Target sequence: MSDYITEALQNRRVLIADDDTAVRKLLVKIMTKKGFDVTDAEDGKRALELYRHAAGGFDLLMTDICMPEMNGCDLIREIRRQDQCLPIIVVSGYADPDLVIEIEACNATLFEKPIDFRALYQCLDSLQSVGSN

Starting binder sequence: MKSVEGMSDAEIMAAAMKSFVKDKLESERKPTAEDYEKWREKIKSNYKVLLEYIDDPEDKELLREMVEKYLKSLNQ

Backbone model:
């Protein structure tokens, strides 16, 4: 029982999957400054492994679509087999209607590149809504 | 892709902005002049936002220089 109280006070956890090192490090810096506990991965297969082994789980997934080994759509699909509620943000260089439909069917939010960082911060702020009791 | 270990915040941010445009070029058939203008505006907007996350004044100036150079080179 005592461990449950400690877990309830943990910082929100984000998993970031992106094979572009500069973009990934930028997102790590941004999310860390926003107060998240960040775990990052260079591809979808590593991201899925980290997701499956994380005690306490994650509060947010941020993933690129075009990644080697396992692309972001496959990653999202695998995660959705286990977790229908995890907030997911997807970043894509191309947002054709078929991709948009697929992402929405997986209950995820799509951001088109180049990322509008103002819009991203607003989205993150809404996820961090004040729920203090 | 070379290691970004040891890069300043400005260097990482500039590299990421360049990478976003690179991904667009790879995912779209042929960019128009309108496409380049939209990307320039997004880069300028991102620069203003990201500048607020840099504390070091020398690093802020570095980001400004890198972004200005990149904007001038885009579509050249």
């Amino acid at each position: 029982m005592s461990d449950y109280i400690t877990e309830a006070l943990q910082n929100r956890r984000v998993l970031i999957a992106d094979d572009d090192t500069a973009v990934r490090k930028l997102l790590v810096k941004i999310m860390t400054k926003k107060g998240f506990d960040v775990t990052d991965a260079e591809d979808g297969k590593r991201a899925l492994e980290l997701y499956r082994h994380a005690a306490g789980g994650f509060d947010l997934l941020m993933t690129d679509i075009c990644m080697p080994e396992m692309n972001g759509c496959d990653l999202i699909r695998e995660i959705r087999r286990q977790d229908q509620c995890l907030p997911i943000i997807v970043v894509s260089g191309y947002a054709d209607p078929d991709l948009v439909i697929e992402i929405e069917a997986c209950n995820a939010t799509l951001f088109e590149k180049p990322i509008d960082f103002r819009a991203l911060y607003q989205c993150l702020d809404s996820l961090q809504s004040v729920g203090s009791n | 892709m070379k290691s970004v270990e040891g890069m300043s915040d400005a260097e990482i941010m500039a590299a990421a902005m360049k990478s976003f445009v690179k991904d667009k070029l790879e995912s779209e058939r042929k960019p128009t002049a309108e496409d380049y203008e939209k990307w320039r505006e997004k880069i300028k907007s991102n620069y203003k936002v990201l500048l607020e996350y840099i504390d070091d004044p020398e690093d802020k100036e570095l980001l400004r220089e890198m972004v200005e150079k990149y904007l001038k080179s885009l579509n050249q």

The target was a sensor histidine kinase/response regulator from Zetaproteobacteria, possibly a single domain of it, and the binder was a 76-residue minibinder. All structures and binding effects described here were computed, not measured.

The site combined a helical face with neighboring loops. On the target, Val23, Leu26, Ile30 and Phe117 offered hydrophobic surface, bordered by Lys25, Lys29, Lys33 and Asp20. Beside them ran the stretch from Glu112 to Asp116, with Gly93 and Tyr94 nearby. The binder's first helix reached from target Lys29 across to Glu112, while its second covered Pro114, Phe117, Arg118 and Tyr121. Each mutant was built on, and compared with, the best design so far, called the template.

With A16L, the binder was predicted to bind the target far less avidly. Ala16, in the binder's first helix, had rested against target Val23 and Leu26. With leucine there, no reliable bound arrangement emerged. Alanine lets a helix lie very close to its partner, so the larger side chain probably had no room.

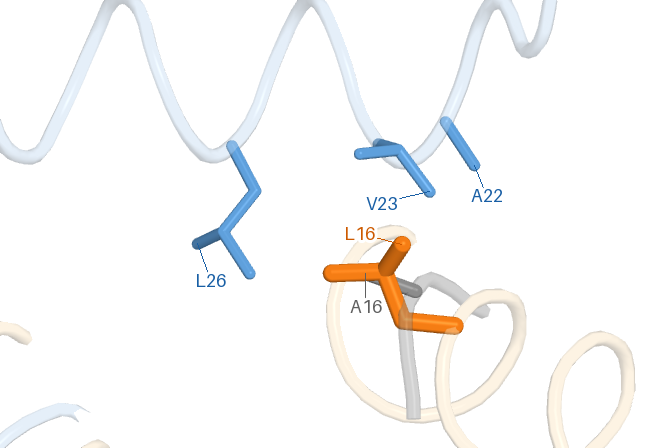
A16L is shown by target Ala22, Val23 and Leu26, with the old side chain in gray, the new one in orange and the target's residues in blue. Only one of the repeated predictions is pictured each time, with dashes for its possible hydrogen bonds; a bond that most other predictions lack is treated as absent in the text.

With A16M in place, the binder fell far short of the template in the predictions. Methionine is unbranched and bends more readily than leucine, yet it too left the complex without a dependable model. Taken together, these mutants suggested that the space against target Val23 and Leu26 was limited by volume, whatever the shape of the hydrophobic group.

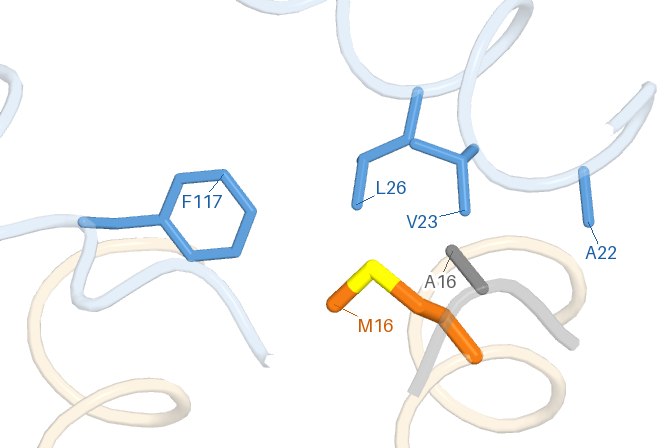
A16M is shown with target Ala22, Val23, Leu26 and Phe117.

The S19D mutant showed reduced predicted binding. Binder Ser19, one turn along the same helix, had formed a hydrogen bond with target Asp20. The new aspartate touched Asp20 and Val23, but replaced that bond with a close approach of like charges. Repulsion was the likely cost, and the disappearance of a similar pairing between binder Asp23 and target Asp64 evidently did not make up for it.

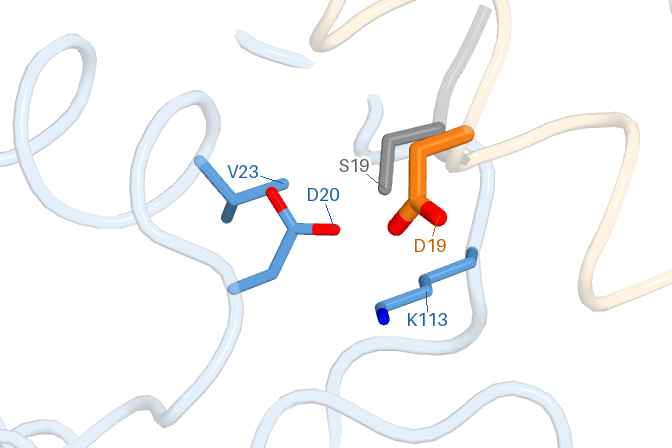
S19D is shown beside target Asp20, Val23 and Lys113.

Given L50M, the binder was expected to bind worse. Leu50, in the second helix, lay against target Phe117, and methionine kept that contact, although the hydrogen bond from binder Ser45 to target Arg118 vanished. The more flexible side chain may have seated the helix less firmly, but the contacts offered only a partial explanation.

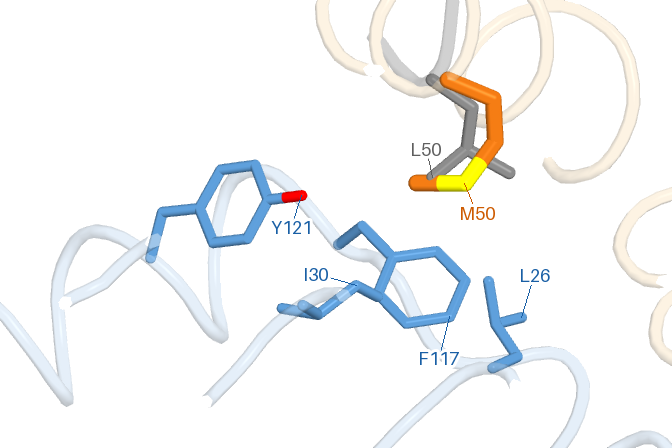
L50M is shown among target Leu26, Ile30, Phe117 and Tyr121.

With V4S+I12E+Y53W, the modelled binder held the target much less avidly. Binder Val4, in the opening loop, had touched target Thr21 and Lys25, whereas serine made no lasting contact. At position 12, glutamate traded isoleucine's packing on Lys25 and Leu26 for a salt bridge to Lys29. Trp53 met Ile30 and Lys33, but lacked the tyrosine's contact with Tyr121 and its backbone hydrogen bond to Lys33. Binder Ala16 also parted from target Val23. The new salt bridge seemed poor compensation for so much lost packing, though no single mutation could be blamed.

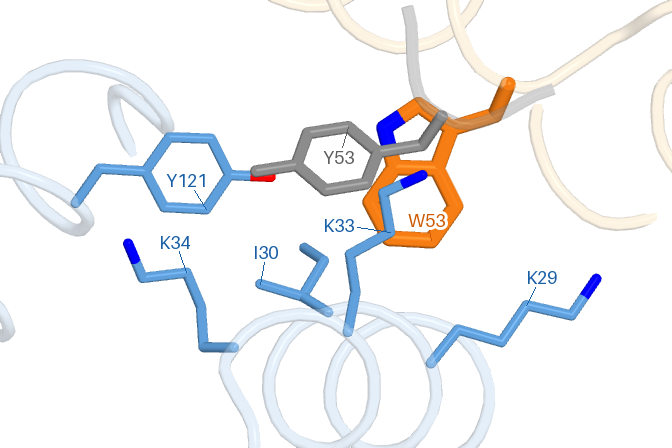
Y53W is shown with target Lys29, Ile30, Lys33, Lys34 and Tyr121.

Once S19L was in place, the binder was computed to underperform the template by a wide margin. No convincing complex was obtained. Leucine cannot replace serine's hydrogen bond to target Asp20, and its bulk may have crowded that carboxylate. Along with S19D, this pointed to a need for a small, neutral hydrogen-bond donor at binder position 19.

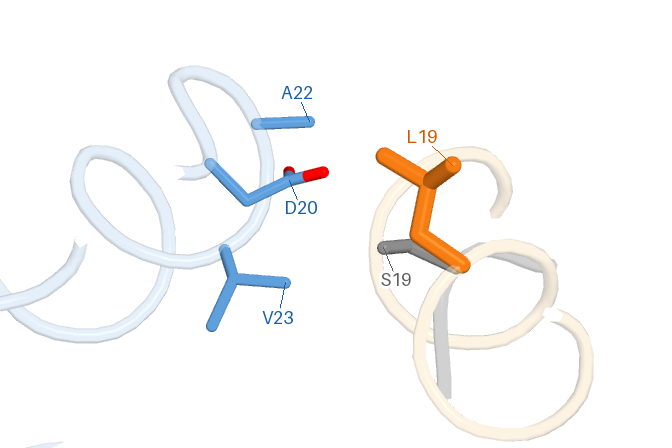
S19L is shown near target Asp20, Ala22 and Val23.

The M1P+N46D+V49I mutant showed weaker binding in the predictions. Binder position 1 stayed clear of the target in both forms. In the second helix, Asn46 had hydrogen bonded to the backbone of target Ile115 and Phe117 and packed against Phe117, while aspartate merely grazed Pro114. Ile49 kept valine's contact with Arg118 but exchanged Tyr121 for Phe117. The salt bridge between binder Asp23 and target Lys113 also broke. The lost backbone bonds were a plausible cause, but this combination could not establish it.

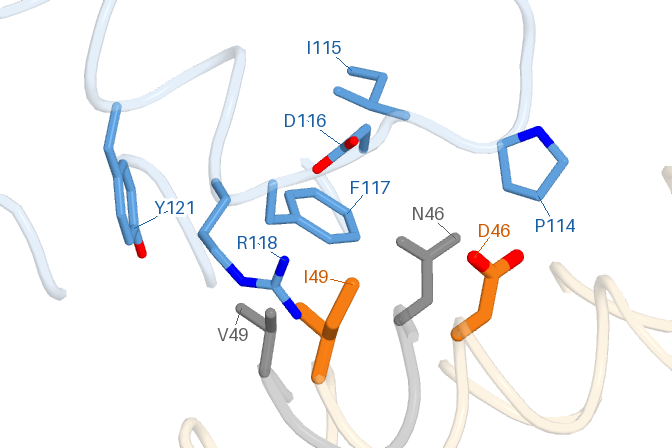
V49I and N46D are shown with target Pro114, Ile115, Asp116, Phe117, Arg118 and Tyr121.

If given N46D alone, the binder was likely to bind far worse. The backbone hydrogen bonds again disappeared, leaving aspartate only brushing target Pro114 and Ile115. Binder Phe20, Ser45 and Val49 also lost their respective contacts with target Phe117, Arg118 and Tyr121. Asparagine's amide can both donate and accept hydrogen bonds, whereas charged aspartate only accepts them and is costly to bury. That probably explained why a residue of almost identical shape fared so badly.

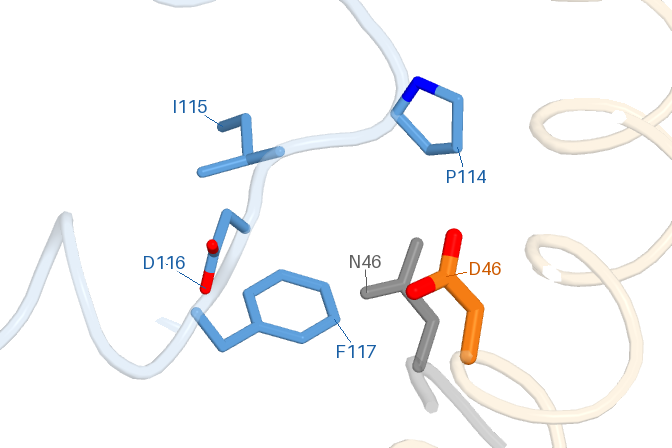
N46D is shown against target Pro114, Ile115, Asp116 and Phe117.

With F20H, the binder was predicted to bind much more avidly. Phe20, in the first helix, had nestled among target Val23, Lys113, Pro114, Ile115 and Phe117. Histidine gave up Phe117, kept the others and added a hydrogen bond to the Ile115 backbone. Elsewhere, binder Ile12 shifted from target Leu26 to Ala22, Leu50 reached Ile30, and Tyr53 reached Lys29. A smaller, polar ring may have suited a pocket partly lined by backbone and let both helices settle differently. This mutant became the template.

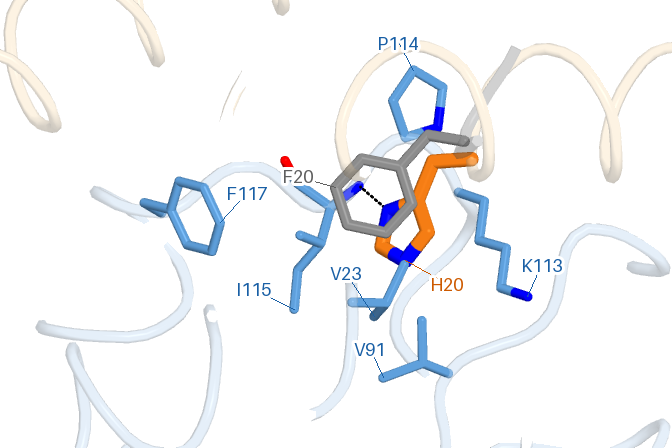
F20H is shown amid target Val23, Val91, Lys113, Pro114, Ile115 and Phe117.

With T32S+W39L+K42R in place, the binder outperformed the new template in the calculations. Binder position 32, in a loop, made no steady contact either way, and Leu39 lay against target Pro114 as tryptophan had. Arg42 lost lysine's hydrogen bond to the Pro114 backbone, but still packed on that residue and gained a salt bridge to Asp116. That bridge was an appealing explanation, although the mutations were never separated. The gain came despite binder His20 and Asn46 losing their bonds to the backbone of target Ile115 and Phe117, respectively, so neither bond appeared indispensable. All three mutations joined F20H in the template.

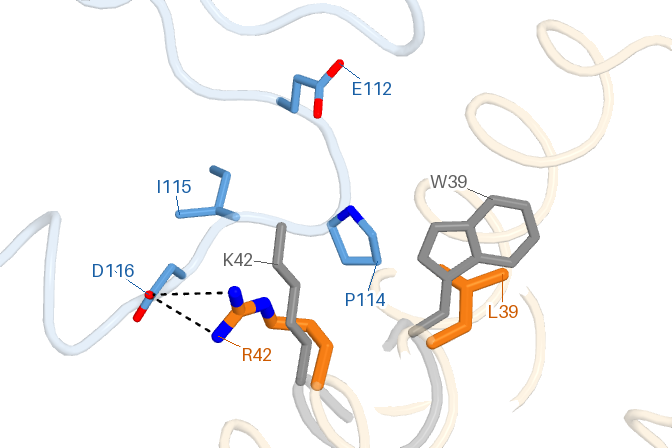
K42R and W39L are shown with target Glu112, Pro114, Ile115 and Asp116.

The S19V+V21F+D23N mutant showed sharply reduced predicted binding. It could not be placed on the target with any confidence. In the binder's first helix, valine removed the hydroxyl that had bonded to target Asp20, phenylalanine enlarged a residue that had only skimmed Pro114, and asparagine removed the charge that had paired with Lys113. Any of these could have contributed.

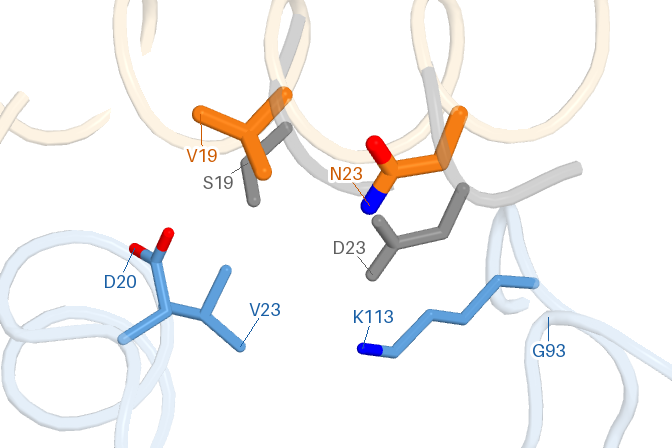
D23N and S19V are shown near target Asp20, Val23, Gly93 and Lys113.

Given K24L, the binder was expected to bind less well. Binder Lys24 had formed a salt bridge with target Glu112, whereas leucine made only glancing contact with Gly93, Lys113 and Pro114. The neighboring hydrogen bond from binder Ser27 to the Gly93 backbone was lost too. This edge of the site seemed to reward a long, positive side chain over a hydrophobic one.

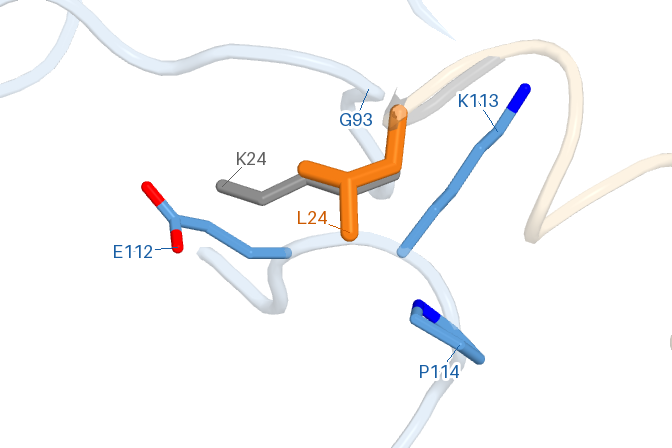
K24L is shown with target Gly93, Glu112, Lys113 and Pro114.

With V21F alone, the binder was modelled as binding far less avidly. Binder Val21 had scarcely reached target Pro114, and phenylalanine made no stable target contact, while binder Lys24 newly touched Pro114. These small differences did not explain the large drop, and the ring may instead have disturbed the binder's own packing. Since V21F was so damaging by itself, the earlier triple mutant said little about S19V or D23N.

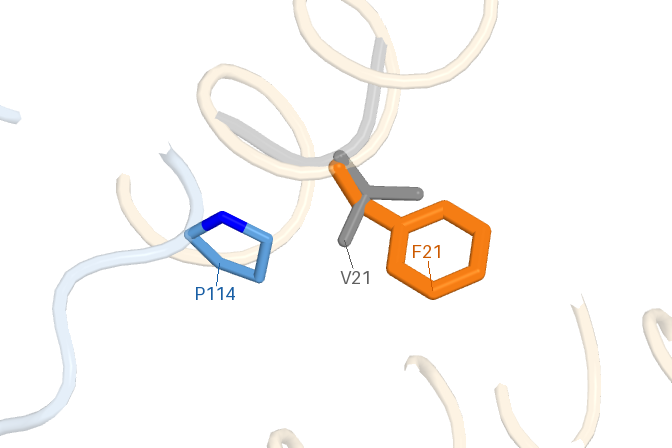
V21F is shown with target Pro114.

With S27A in place, the binder roughly matched the template in predicted binding. Ser27, in the first helix, had hydrogen bonded to the backbone of target Gly93 and leaned on Tyr94. Alanine kept only the Tyr94 contact. The bond apparently added little, perhaps because water could take its place at the rim of the interface. The template was retained.

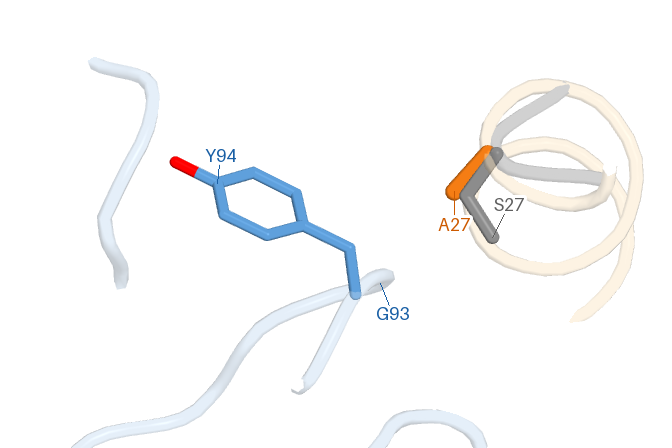
S27A is shown beside target Gly93 and Tyr94.

The L25I+S27A+E68D mutant showed essentially unchanged computed binding. Ala27 again rested on target Tyr94 without the hydrogen bond. Binder positions 25 and 68, in the first and third helices, had no persistent target contact before or after. Conservative changes away from the interface thus seemed tolerated, but gave no reason to replace the template.

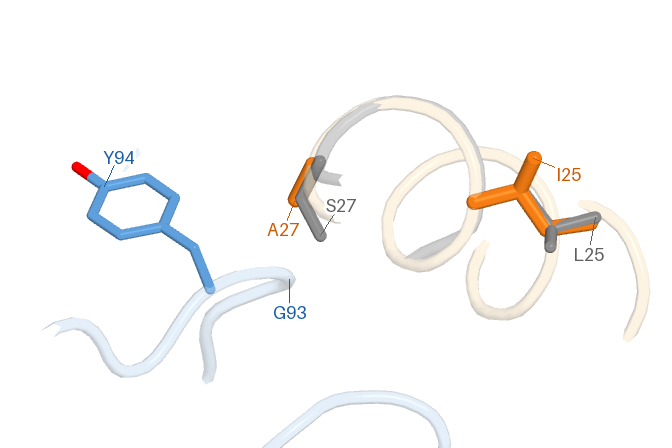
S27A and L25I are shown with target Gly93 and Tyr94.

If given H20Q+S27A+R29G, the binder was expected to bind about as before. Gln20 kept histidine's contacts with target Lys113 and Pro114, lost its packing on Val23 and Ile115, and hydrogen bonded to the Ile115 backbone. Ala27 touched Gly93 and Tyr94, while binder loop position 29 stayed off the target. Glutamine's apparent ability to stand in for histidine suggested that polarity and modest size mattered more here than an aromatic ring. These mutations were not carried forward.

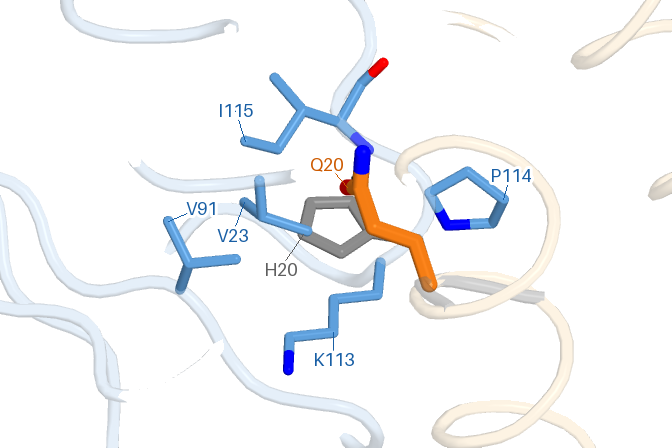
H20Q is shown among target Val23, Val91, Lys113, Pro114 and Ile115.

With Y53L, the binder was predicted to bind much as the template did. Tyr53, in the second helix, had packed against target Ile30, Lys33 and Tyr121 and hydrogen bonded to Tyr121. Leucine left Tyr121 but covered Lys29, Ile30 and Lys33, and binder Asn46 regained its bond to the Phe117 backbone. Hydrophobic contact with Ile30 and the lysine stems appeared sufficient, and the template stayed as it was.

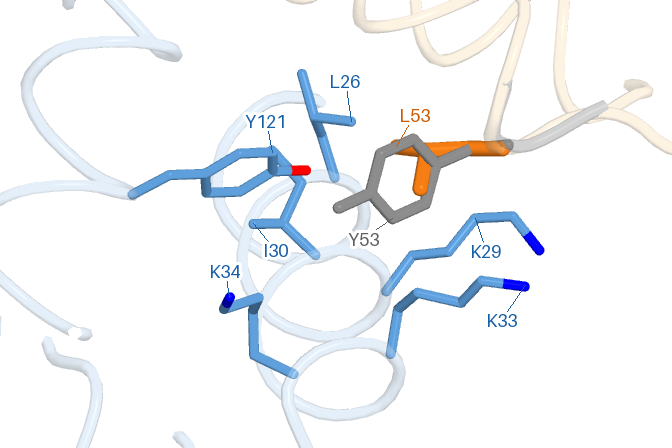
Y53L is shown with target Leu26, Lys29, Ile30, Lys33, Lys34 and Tyr121.

The best design overall carried F20H+T32S+W39L+K42R. It had a confidently modelled interface and was predicted to bind far better than the starting binder.

Final binder sequence: MKSVEGMSDAEIMAAAMKSHVKDKLESERKPSAEDYEKLRERIKSNYKVLLEYIDDPEDKELLREMVEKYLKSLNQ

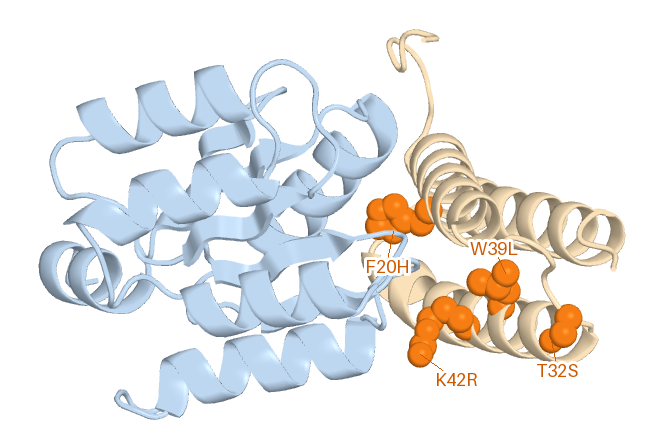
The whole final complex is shown with the target in pale blue, the binder in pale orange and the side chains that differ from the start as orange spheres.

Against this target, the predictions favored a close-fitting first helix, with tiny Ala16 against target Val23 and Leu26 and Ser19 bonded to target Asp20. Binder position 20 did best with a polar residue of modest size beside target Lys113 to Ile115, namely histidine, with glutamine a likely alternative. In the second helix, the predictions favored the amide of Asn46 against the target backbone and Leu50 on target Phe117.

Around this core, the best model paired opposite charges: binder Asp9, Asp23, Lys24 and Arg42 met target Lys29, Lys113, Glu112 and Asp116, respectively. Of these, only Lys24 was tested alone. Binder Val4, Ile12, Met13, Leu39 and Val49 supplied hydrophobic cover, while position 27 accepted serine or alanine and position 53 tyrosine or leucine. The changes to avoid, by these predictions, were added bulk at binder positions 16, 19 and 21, negative charge at 19 or 46, methionine at 50 and loss of the positive charge at 24.